# Side-chain swaps in a nanobody against a viral coil-containing protein

Target, a coil-containing protein from unclassified Caudoviricetes: MAETYKPTSAMASAARRAKKMRDSQPPSNQGMTATGLARMNQLINREPLSLSVVKRMYSFFSRHEVDKKSSSWKKGNSKGEQGWLGWGGDAGYSWSRAIVNRENRAKN

Starting nanobody (VHH), numbered sequentially along the chain, as is the target: QVQLQESGGGLVQPGGSLRLSCAASGSISGIILMGWYRQPPGKQREWVATIIFIDFTDYADSVKGRFAISRDNAKNTVYLQMNDLKPEDTAVYYCNAKTRSGASWGQGTQVTVSS

The predicted pose of the binder on its target:
Amino acid sequence: MAETYKPTSAMASAARRAKKMRDSQPPSNQGMTATGLARMNQLINREPLSLSVVKRMYSFFSRHEVDKKSSSWKKGNSKGEQGWLGWGGDAGYSWSRAIVNRENRAKN
Amino acid sequence: QVQLQESGGGLVQPGGSLRLSCAASGSISGIILMGWYRQPPGKQREWVATIIFIDFTDYADSVKGRFAISRDNAKNTVYLQMNDLKPEDTAVYYCNAKTRSGASWGQGTQVTVSS
Repeated sequence: MAETYKPTSAMASAARRAKKMRDSQPPSNQGMTATGLARMNQLINREPLSLSVVKRMYSFFSRHEVDKKSSSWKKGNSKGEQGWLGWGGDAGYSWSRAIVNRENRAKN
Repeated sequence: QVQLQESGGGLVQPGGSLRLSCAASGSISGIILMGWYRQPPGKQREWVATIIFIDFTDYADSVKGRFAISRDNAKNTVYLQMNDLKPEDTAVYYCNAKTRSGASWGQGTQVTVSS
């Protein structure tokens, strides 16, 4: 409950790419909600995260996984790609899944 | 290898309630994350709710405060309690589980909210 999880350098790198990508876009194509932007900044700074936040990340990646394969996604700079990278990208997905699975086994 | 079966859909008046069930069978060990999605008529499928094990839930903004997801591990069943239903909640509701080989989907249950 009090344990925290420090994002990896790969996740921070993905979040920095998301920020650069988003900043390069007109307002009409800038993705991420206020929550998404806050998460991105936490990852850029590799701020330790609570298990609750890690679970929210896993939920985010699980529901948006299909969007990665869209034509818009493949062209780059899409709101979907900005969000995916902003939450840590593929590295964040693998990291959050592993933590959630490990913590679930420990509590059961 | 995981089979999901939804039930509990039907016709209900605005303001009414329904409880959907999703029973999981087959190779169900290690299923940690399950959720509900819906596809309104003529629209793309949209996320409704996620449950991770039994102690973390997350909801789409449009259903927060009205819907509650829960899980009974003894029965390998996930529920979606839907209260204060509105016409815009009309959709086919699908259960989803993250499995080792990807994702498994149920065949859906129809929910219709109409006076």

All structures and binding effects described here were computed rather than measured, and may be mistaken.

## F53L + D58N

The CDR2 swaps F53L + D58N were predicted to be damaging relative to the starting design, which remained the reference. Binder L53 lay against target N104, as the phenylalanine had. Binder D58, however, had formed a salt bridge with target R56, whereas the neutral asparagine only grazed R56, S59 and R63. The lost charge pair was the likelier cause, although the swaps were not separated.

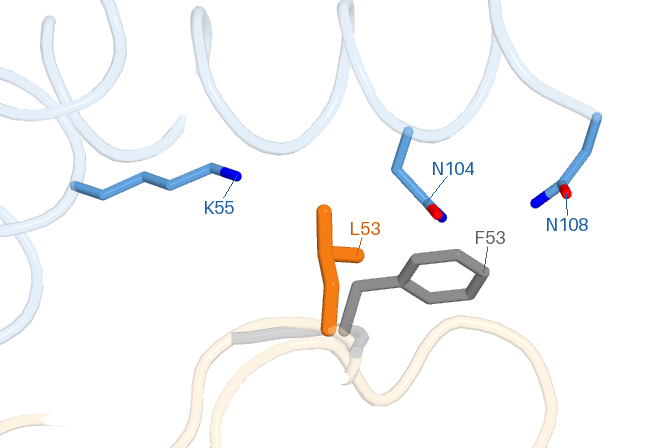
F53L near target K55, N104 and N108, with the old side chain in gray, the new one in orange and target residues in blue. Each close-up shows one of several predicted models, with close polar atoms joined by dashes; the discussion ignores those that don't recur across predictions.

## L33Q + K98Q

Combining L33Q in CDR1 with K98Q in CDR3 was predicted to be severely damaging. Binder L33 had rested against target Y58 and S62, while binder K98 had touched S62, paired with E65 and hydrogen-bonded to Y93. The variant could not be placed reliably, so its contacts were unknown. The glutamines removed both a hydrophobic side chain and a positive charge, and either loss could have mattered.

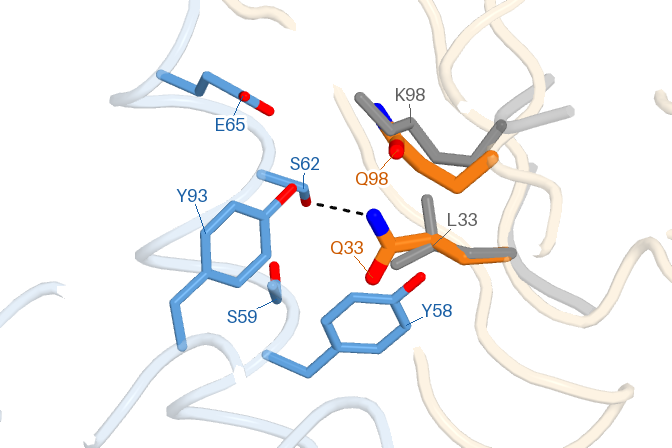
K98Q and L33Q with target Y58, S59, S62, E65 and Y93.

## L33R + F56Y

For L33R + F56Y, the prediction was strongly damaging, and no dependable binding mode emerged. Arginine put a long, charged side chain where binder L33 had met target Y58. In CDR2, tyrosine added a hydroxyl to the ring that had lain along target K55 and R56. An extra positive charge plausibly suited this basic helix poorly, but the tyrosine could not be cleared of blame.

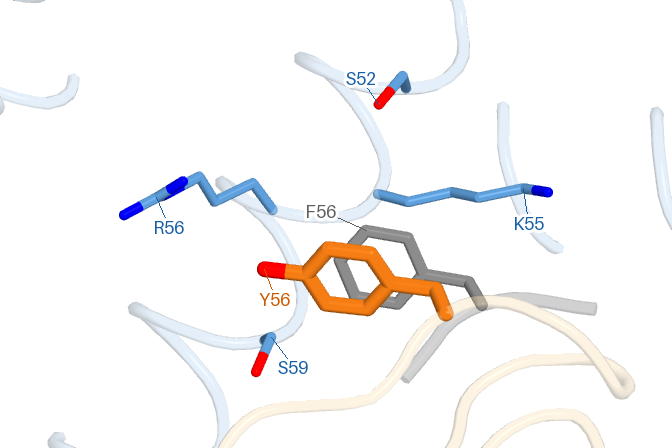
F56Y beside target S52, K55, R56 and S59.

## I32L + I52L

I32L in CDR1 and I52L in CDR2 were together predicted to be advantageous, and the variant became the reference. Binder L32 kept the contacts with target N101 and N104 and also reached Y58 and R97. Binder L52 added target S59 and V100 to K55 and Y58.

Nearby, binder I54 gained a backbone hydrogen bond to target K55 and contacts with K55 and V100, while binder T50 and F53 lost their packing against S59 and N104, respectively. Leucine branches farther from the backbone than isoleucine, which may have helped these side chains span the helices bearing target Y58 and V100.

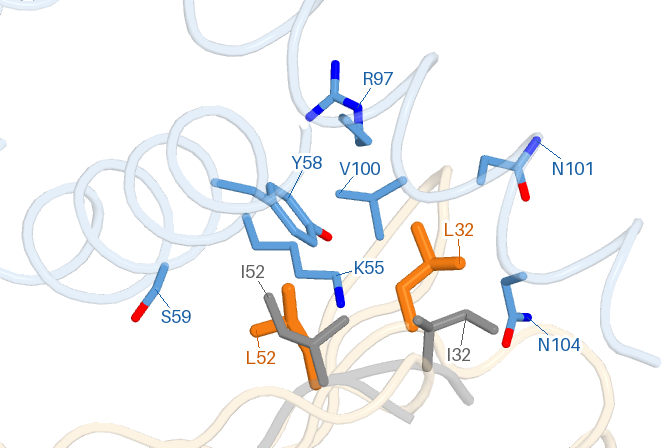
I52L and I32L among target K55, Y58, S59, R97, V100, N101 and N104.

## L52R + F56Y + K98H

The variant L52R + F56Y + K98H was predicted to be highly damaging, and its position on the target was uncertain. Arginine replaced binder L52, which had occupied a partly hydrophobic site among target K55, Y58, S59 and V100. Histidine, shorter than lysine and mostly neutral, was unlikely to preserve the salt bridge from binder position 98 to target E65. Either offered an explanation, leaving the effect of F56Y unresolved.

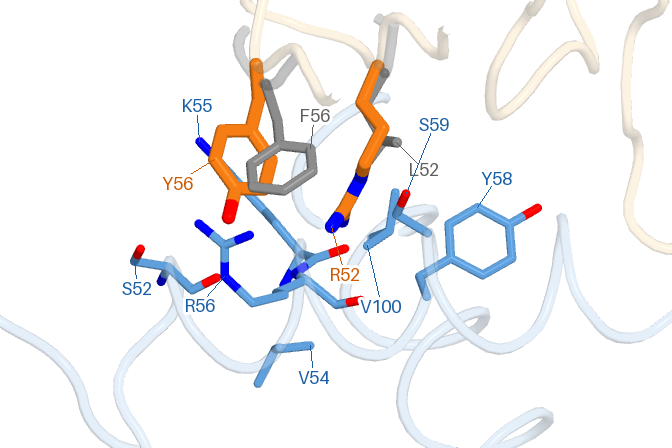
L52R and F56Y, with the variant overlaid on the earlier design's pose, near target S52, V54, K55, R56, Y58, S59 and V100.

## L52V + F53L + G102S

Introducing L52V + F53L + G102S was predicted to be advantageous, and all three swaps were carried into the new reference. The smaller binder V52 retained only target K55 and V100, but L53 now met V100, E103 and N104, where the phenylalanine had merely brushed N104. Binder position 102 in CDR3 made no lasting contact as either residue.

Binder S29 gained a backbone hydrogen bond to target N104, L32 reached V100 and T50 returned to S59, while I54 lost its contacts. Closer packing around target V100 may have outweighed that loss. F53L had now appeared in both a damaging and an advantageous variant, so its value could not be judged apart from its companions.

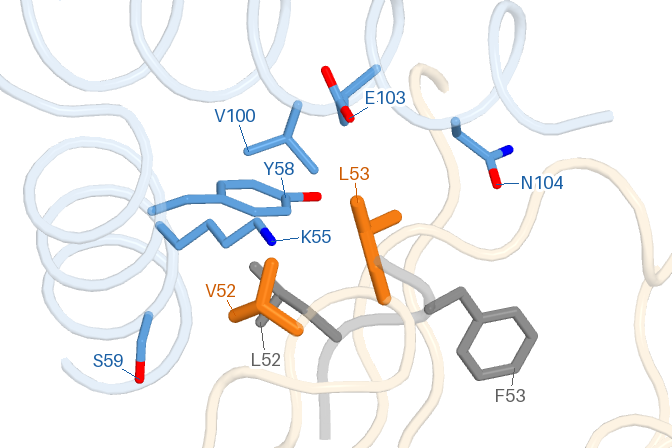
L52V and F53L with target K55, Y58, S59, V100, E103 and N104.

## G30S + L33M + F56Q + D58L

Together, G30S + L33M + F56Q + D58L were predicted to be very damaging. Binder D58 had paired with both target R56 and R63; leucine touched R56 and S59 but could balance neither charge. Binder Q56 hydrogen-bonded to target S52 and kept K55, but left R56.

Binder M33 added target S59 to the leucine's contacts, and position 30 stayed marginal to N104. Binder T50 lost S59, and framework residue Y37 lost target V66. The new contacts apparently could not replace the salt bridges and the aromatic ring.

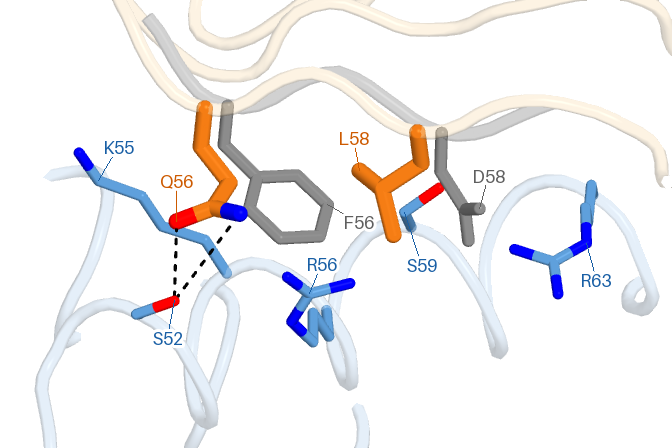
F56Q and D58L beside target S52, K55, R56, S59 and R63.

## S29T + V52F + D55N

S29T + V52F + D55N was also predicted to be severely damaging, and the nanobody shifted on the target. Binder F52 met target Y58, S59 and S62 instead of K55 and V100, suggesting that the ring was too large for the valine's site. Binder N55 lost the aspartate's salt bridge to target K55, and T29 lost the backbone hydrogen bond to N104. Binder L32 also left V100 and N104, and Y37 left V66.

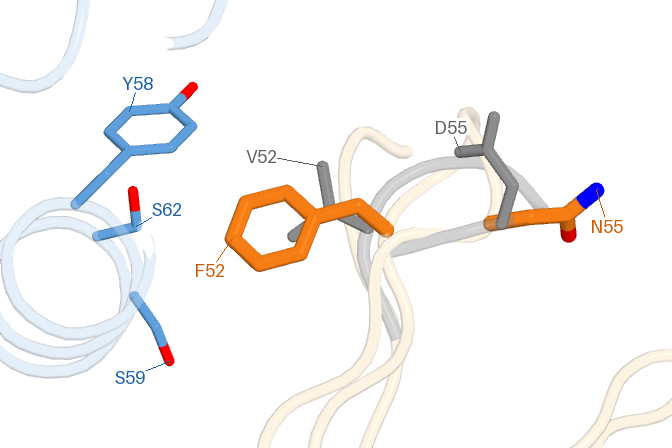
V52F and D55N, with the old binder overlaid on the new pose, near target Y58, S59 and S62.

## L33V + V52S

The smaller side chains of L33V + V52S were predicted to be strongly damaging, and no credible pose was obtained. Valine shortened the binder side chain that had reached target Y58 and S62, while serine put a hydroxyl where binder V52 had met K55 and V100. Both swaps reduced nonpolar surface, which may have left the interface underpacked.

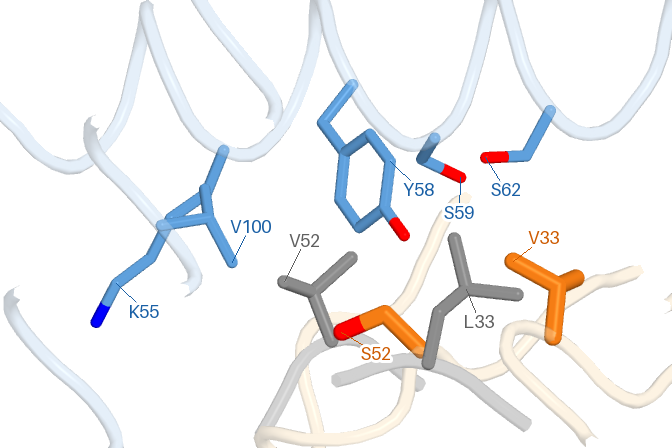
L33V and V52S with target K55, Y58, S59, S62 and V100.

## L32Y + F56W

With L32Y + F56W, the predicted effect was highly damaging. Binder Y32 kept target V100, N101 and N104 but lost Y58, while W56 added S59 to K55 and R56. Binder L53 gained target K55, but the S29 hydrogen bond to N104, the T50 contact with S59 and the D58 salt bridge to R63 all disappeared. The larger rings may have disturbed the fit of their neighbors.

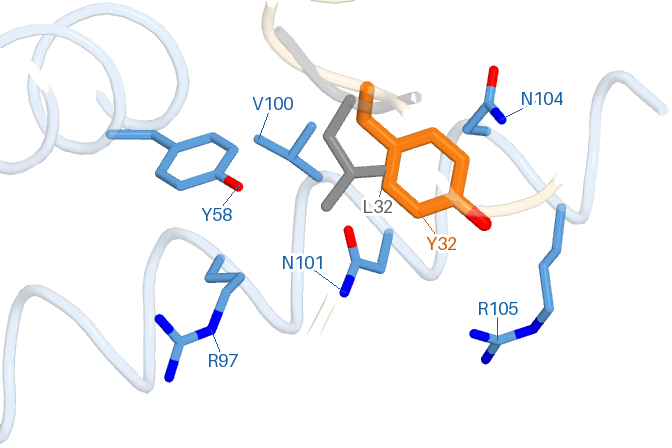
L32Y among target Y58, R97, V100, N101, N104 and R105.

## L32E + L33M + F56A + D58G

The combination L32E + L33M + F56A + D58G was predicted to be very damaging. Binder E32 hydrogen-bonded to target Y58 and N101 but left N104, and M33 again added S59. Binder A56 reached only K55, and G58 lost both salt bridges, so neither residue engaged target R56.

Binder I31 gained a backbone hydrogen bond to N104 and L53 touched K55, but Y37 and T50 lost V66 and S59, and binder K98 approached the like-charged target R97. The added hydrogen bonds probably could not offset the truncated CDR2 side chains and the acid placed against target V100.

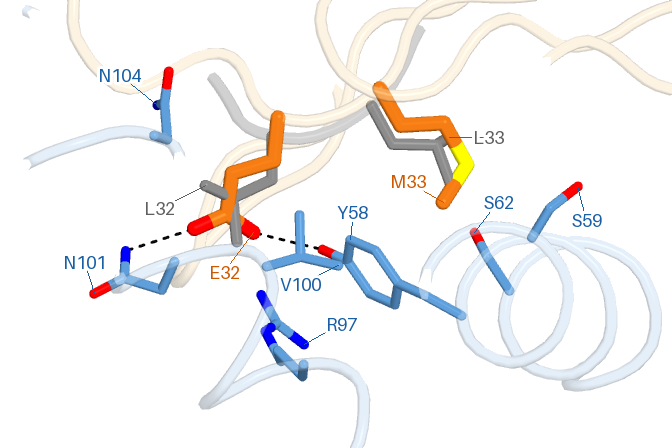
L32E and L33M with target Y58, S59, S62, R97, V100, N101 and N104.

## L33P + L53F + D55G

L33P + L53F + D55G was predicted to be severely damaging, leaving the binding mode undefined. Proline restricts the backbone and may have distorted CDR1 beside target Y58, while glycine removed the binder's acidic partner for target K55. The phenylalanine restored at binder position 53 had been compatible with a defined pose earlier, making it the least likely cause.

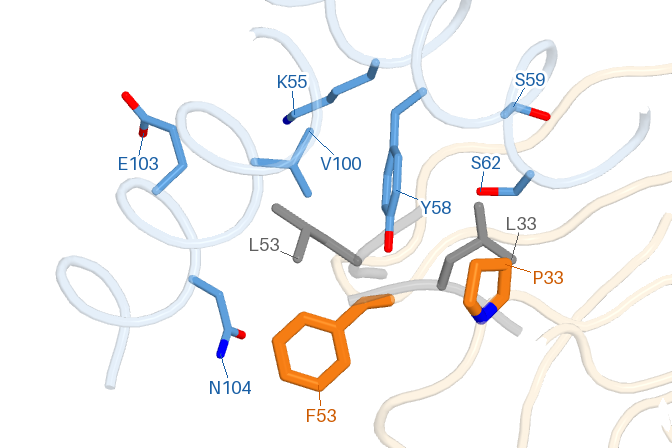
L33P and L53F near target K55, Y58, S59, S62, V100, E103 and N104.

## I31V + L33F + F56R + D58E

For I31V + L33F + F56R + D58E, the outcome was predicted to be strongly damaging, with no trustworthy pose. F56R introduced a positive charge where the binder had faced target K55 and R56, and L33F added bulk beside target Y58. Repulsion or crowding was therefore plausible. The other swaps were milder: binder I31 had only skimmed target N104, and D58E preserved the negative charge.

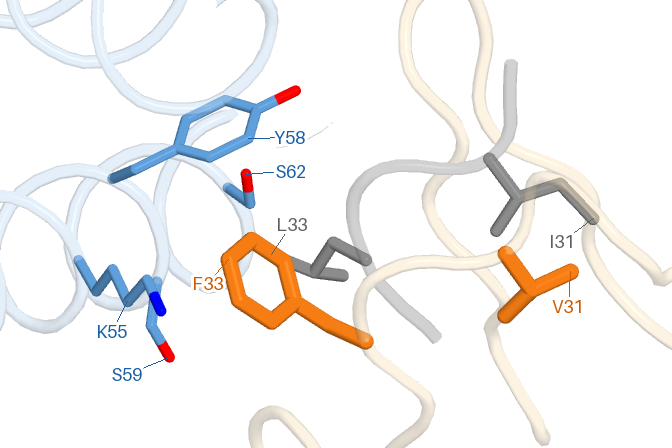
L33F and I31V with target K55, Y58, S59 and S62.

## L32I + L53N + F56H

The swaps L32I + L53N + F56H were predicted to be damaging. Binder I32 and H56 touched the same target residues as their predecessors, but N53 kept only N104, losing V100 and E103. Binder V52 gained target S59, and D58 gained a hydrogen bond to S59 while losing its salt bridge to R63. That lost bridge and the reduced nonpolar cover over target V100 were both plausible causes.

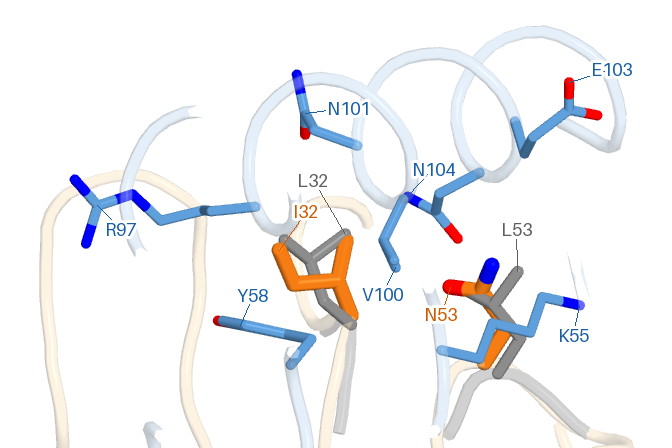
L32I and L53N among target K55, Y58, R97, V100, N101, E103 and N104.

## M34T + I54E + D58E + R100F

M34T + I54E + D58E + R100F was predicted to be advantageous and became the reference. Binder E58 hydrogen-bonded to target S59 and kept the salt bridge to R63, though not to R56. In CDR3, binder F100 lay against target R97 as well as N101, where the arginine had met N101 alone. Binder E54 just reached target K107, and position 34 made no persistent contact before or after.

Removing a positive charge and adding a negative one may have suited this basic surface, although no swap could be credited individually. The result also suggested that D58E had not been the main liability in its earlier combination.

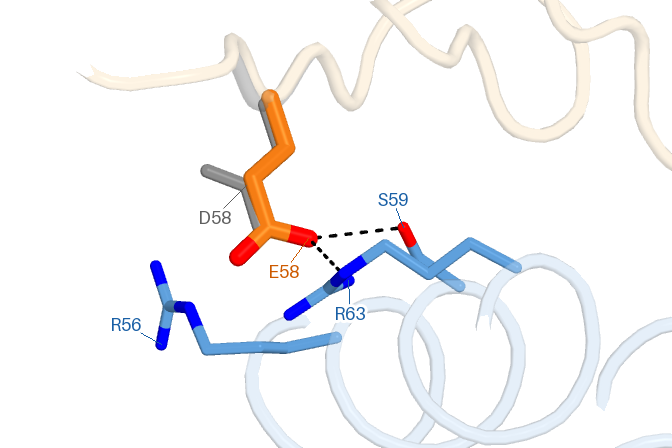
D58E beside target R56, S59 and R63.

## G30L + F100E

G30L + F100E was predicted to be tolerated, with essentially no net change, and the reference was retained. Binder L30 remained marginal to target N104. Binder E100 lost the ring's contact with target R97 but hydrogen-bonded to N101, and Y37 gained a contact with R63. These changes may have balanced, suggesting that binder position 100 did not require an aromatic ring.

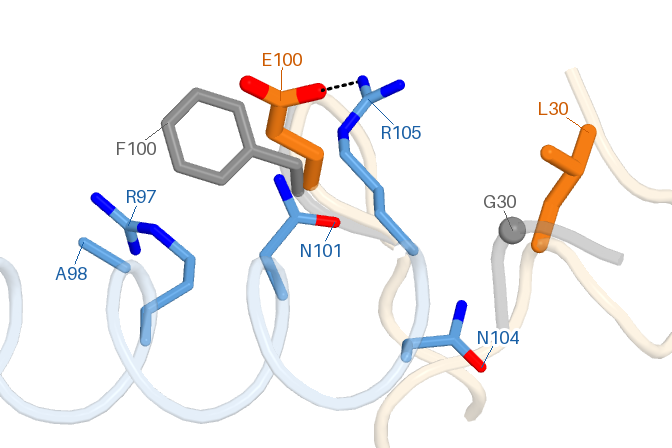
F100E and G30L with target R97, A98, N101, N104 and R105.

## Final design and target preferences

The best design carried I32L + M34T + I52V + F53L + I54E + D58E + R100F + G102S. Its interface was modelled with confidence, and it was predicted to be highly advantageous relative to the start.

Final nanobody: QVQLQESGGGLVQPGGSLRLSCAASGSISGILLTGWYRQPPGKQREWVATIVLEDFTEYADSVKGRFAISRDNAKNTVYLQMNDLKPEDTAVYYCNAKTFSSASWGQGTQVTVSS

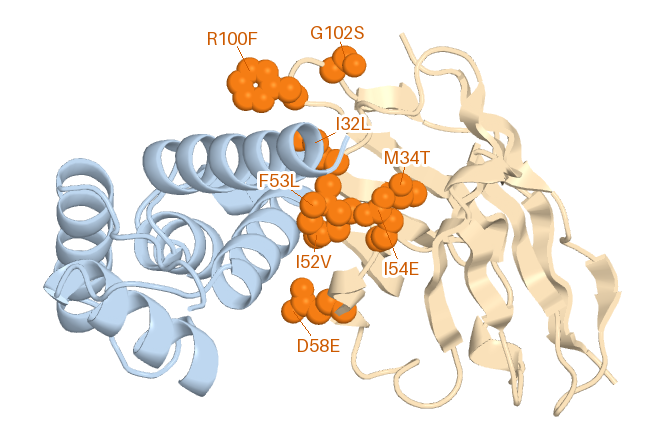
The final complex, with the target in pale blue, the binder in pale orange and side chains that differ from the start as orange spheres.

The predictions favored compact aliphatic side chains against the target helices: binder L32 at Y58, V100, N101 and N104, L33 at Y58 and S62, valine or leucine at position 52 beside K55 and V100, and L53 at V100, E103 and N104. Binder F56 covered target K55 and R56. Every variant that replaced L33 or F56 was predicted to be damaging, although neither was changed alone.

Around this core, the predictions favored complementary charges: binder D55 for target K55, an acid at position 58 for R56 or R63, and K98 for E65. The binder's S29 backbone hydrogen-bonded to target N104, and framework residues Y37, W47 and W105 covered target R63 and V66. Binder position 100 accommodated phenylalanine or glutamate. The swaps to avoid, as far as these combined variants could show, were those that removed the paired charges, added arginine at binder positions 33, 52 or 56, or put large rings or polar groups in the aliphatic core.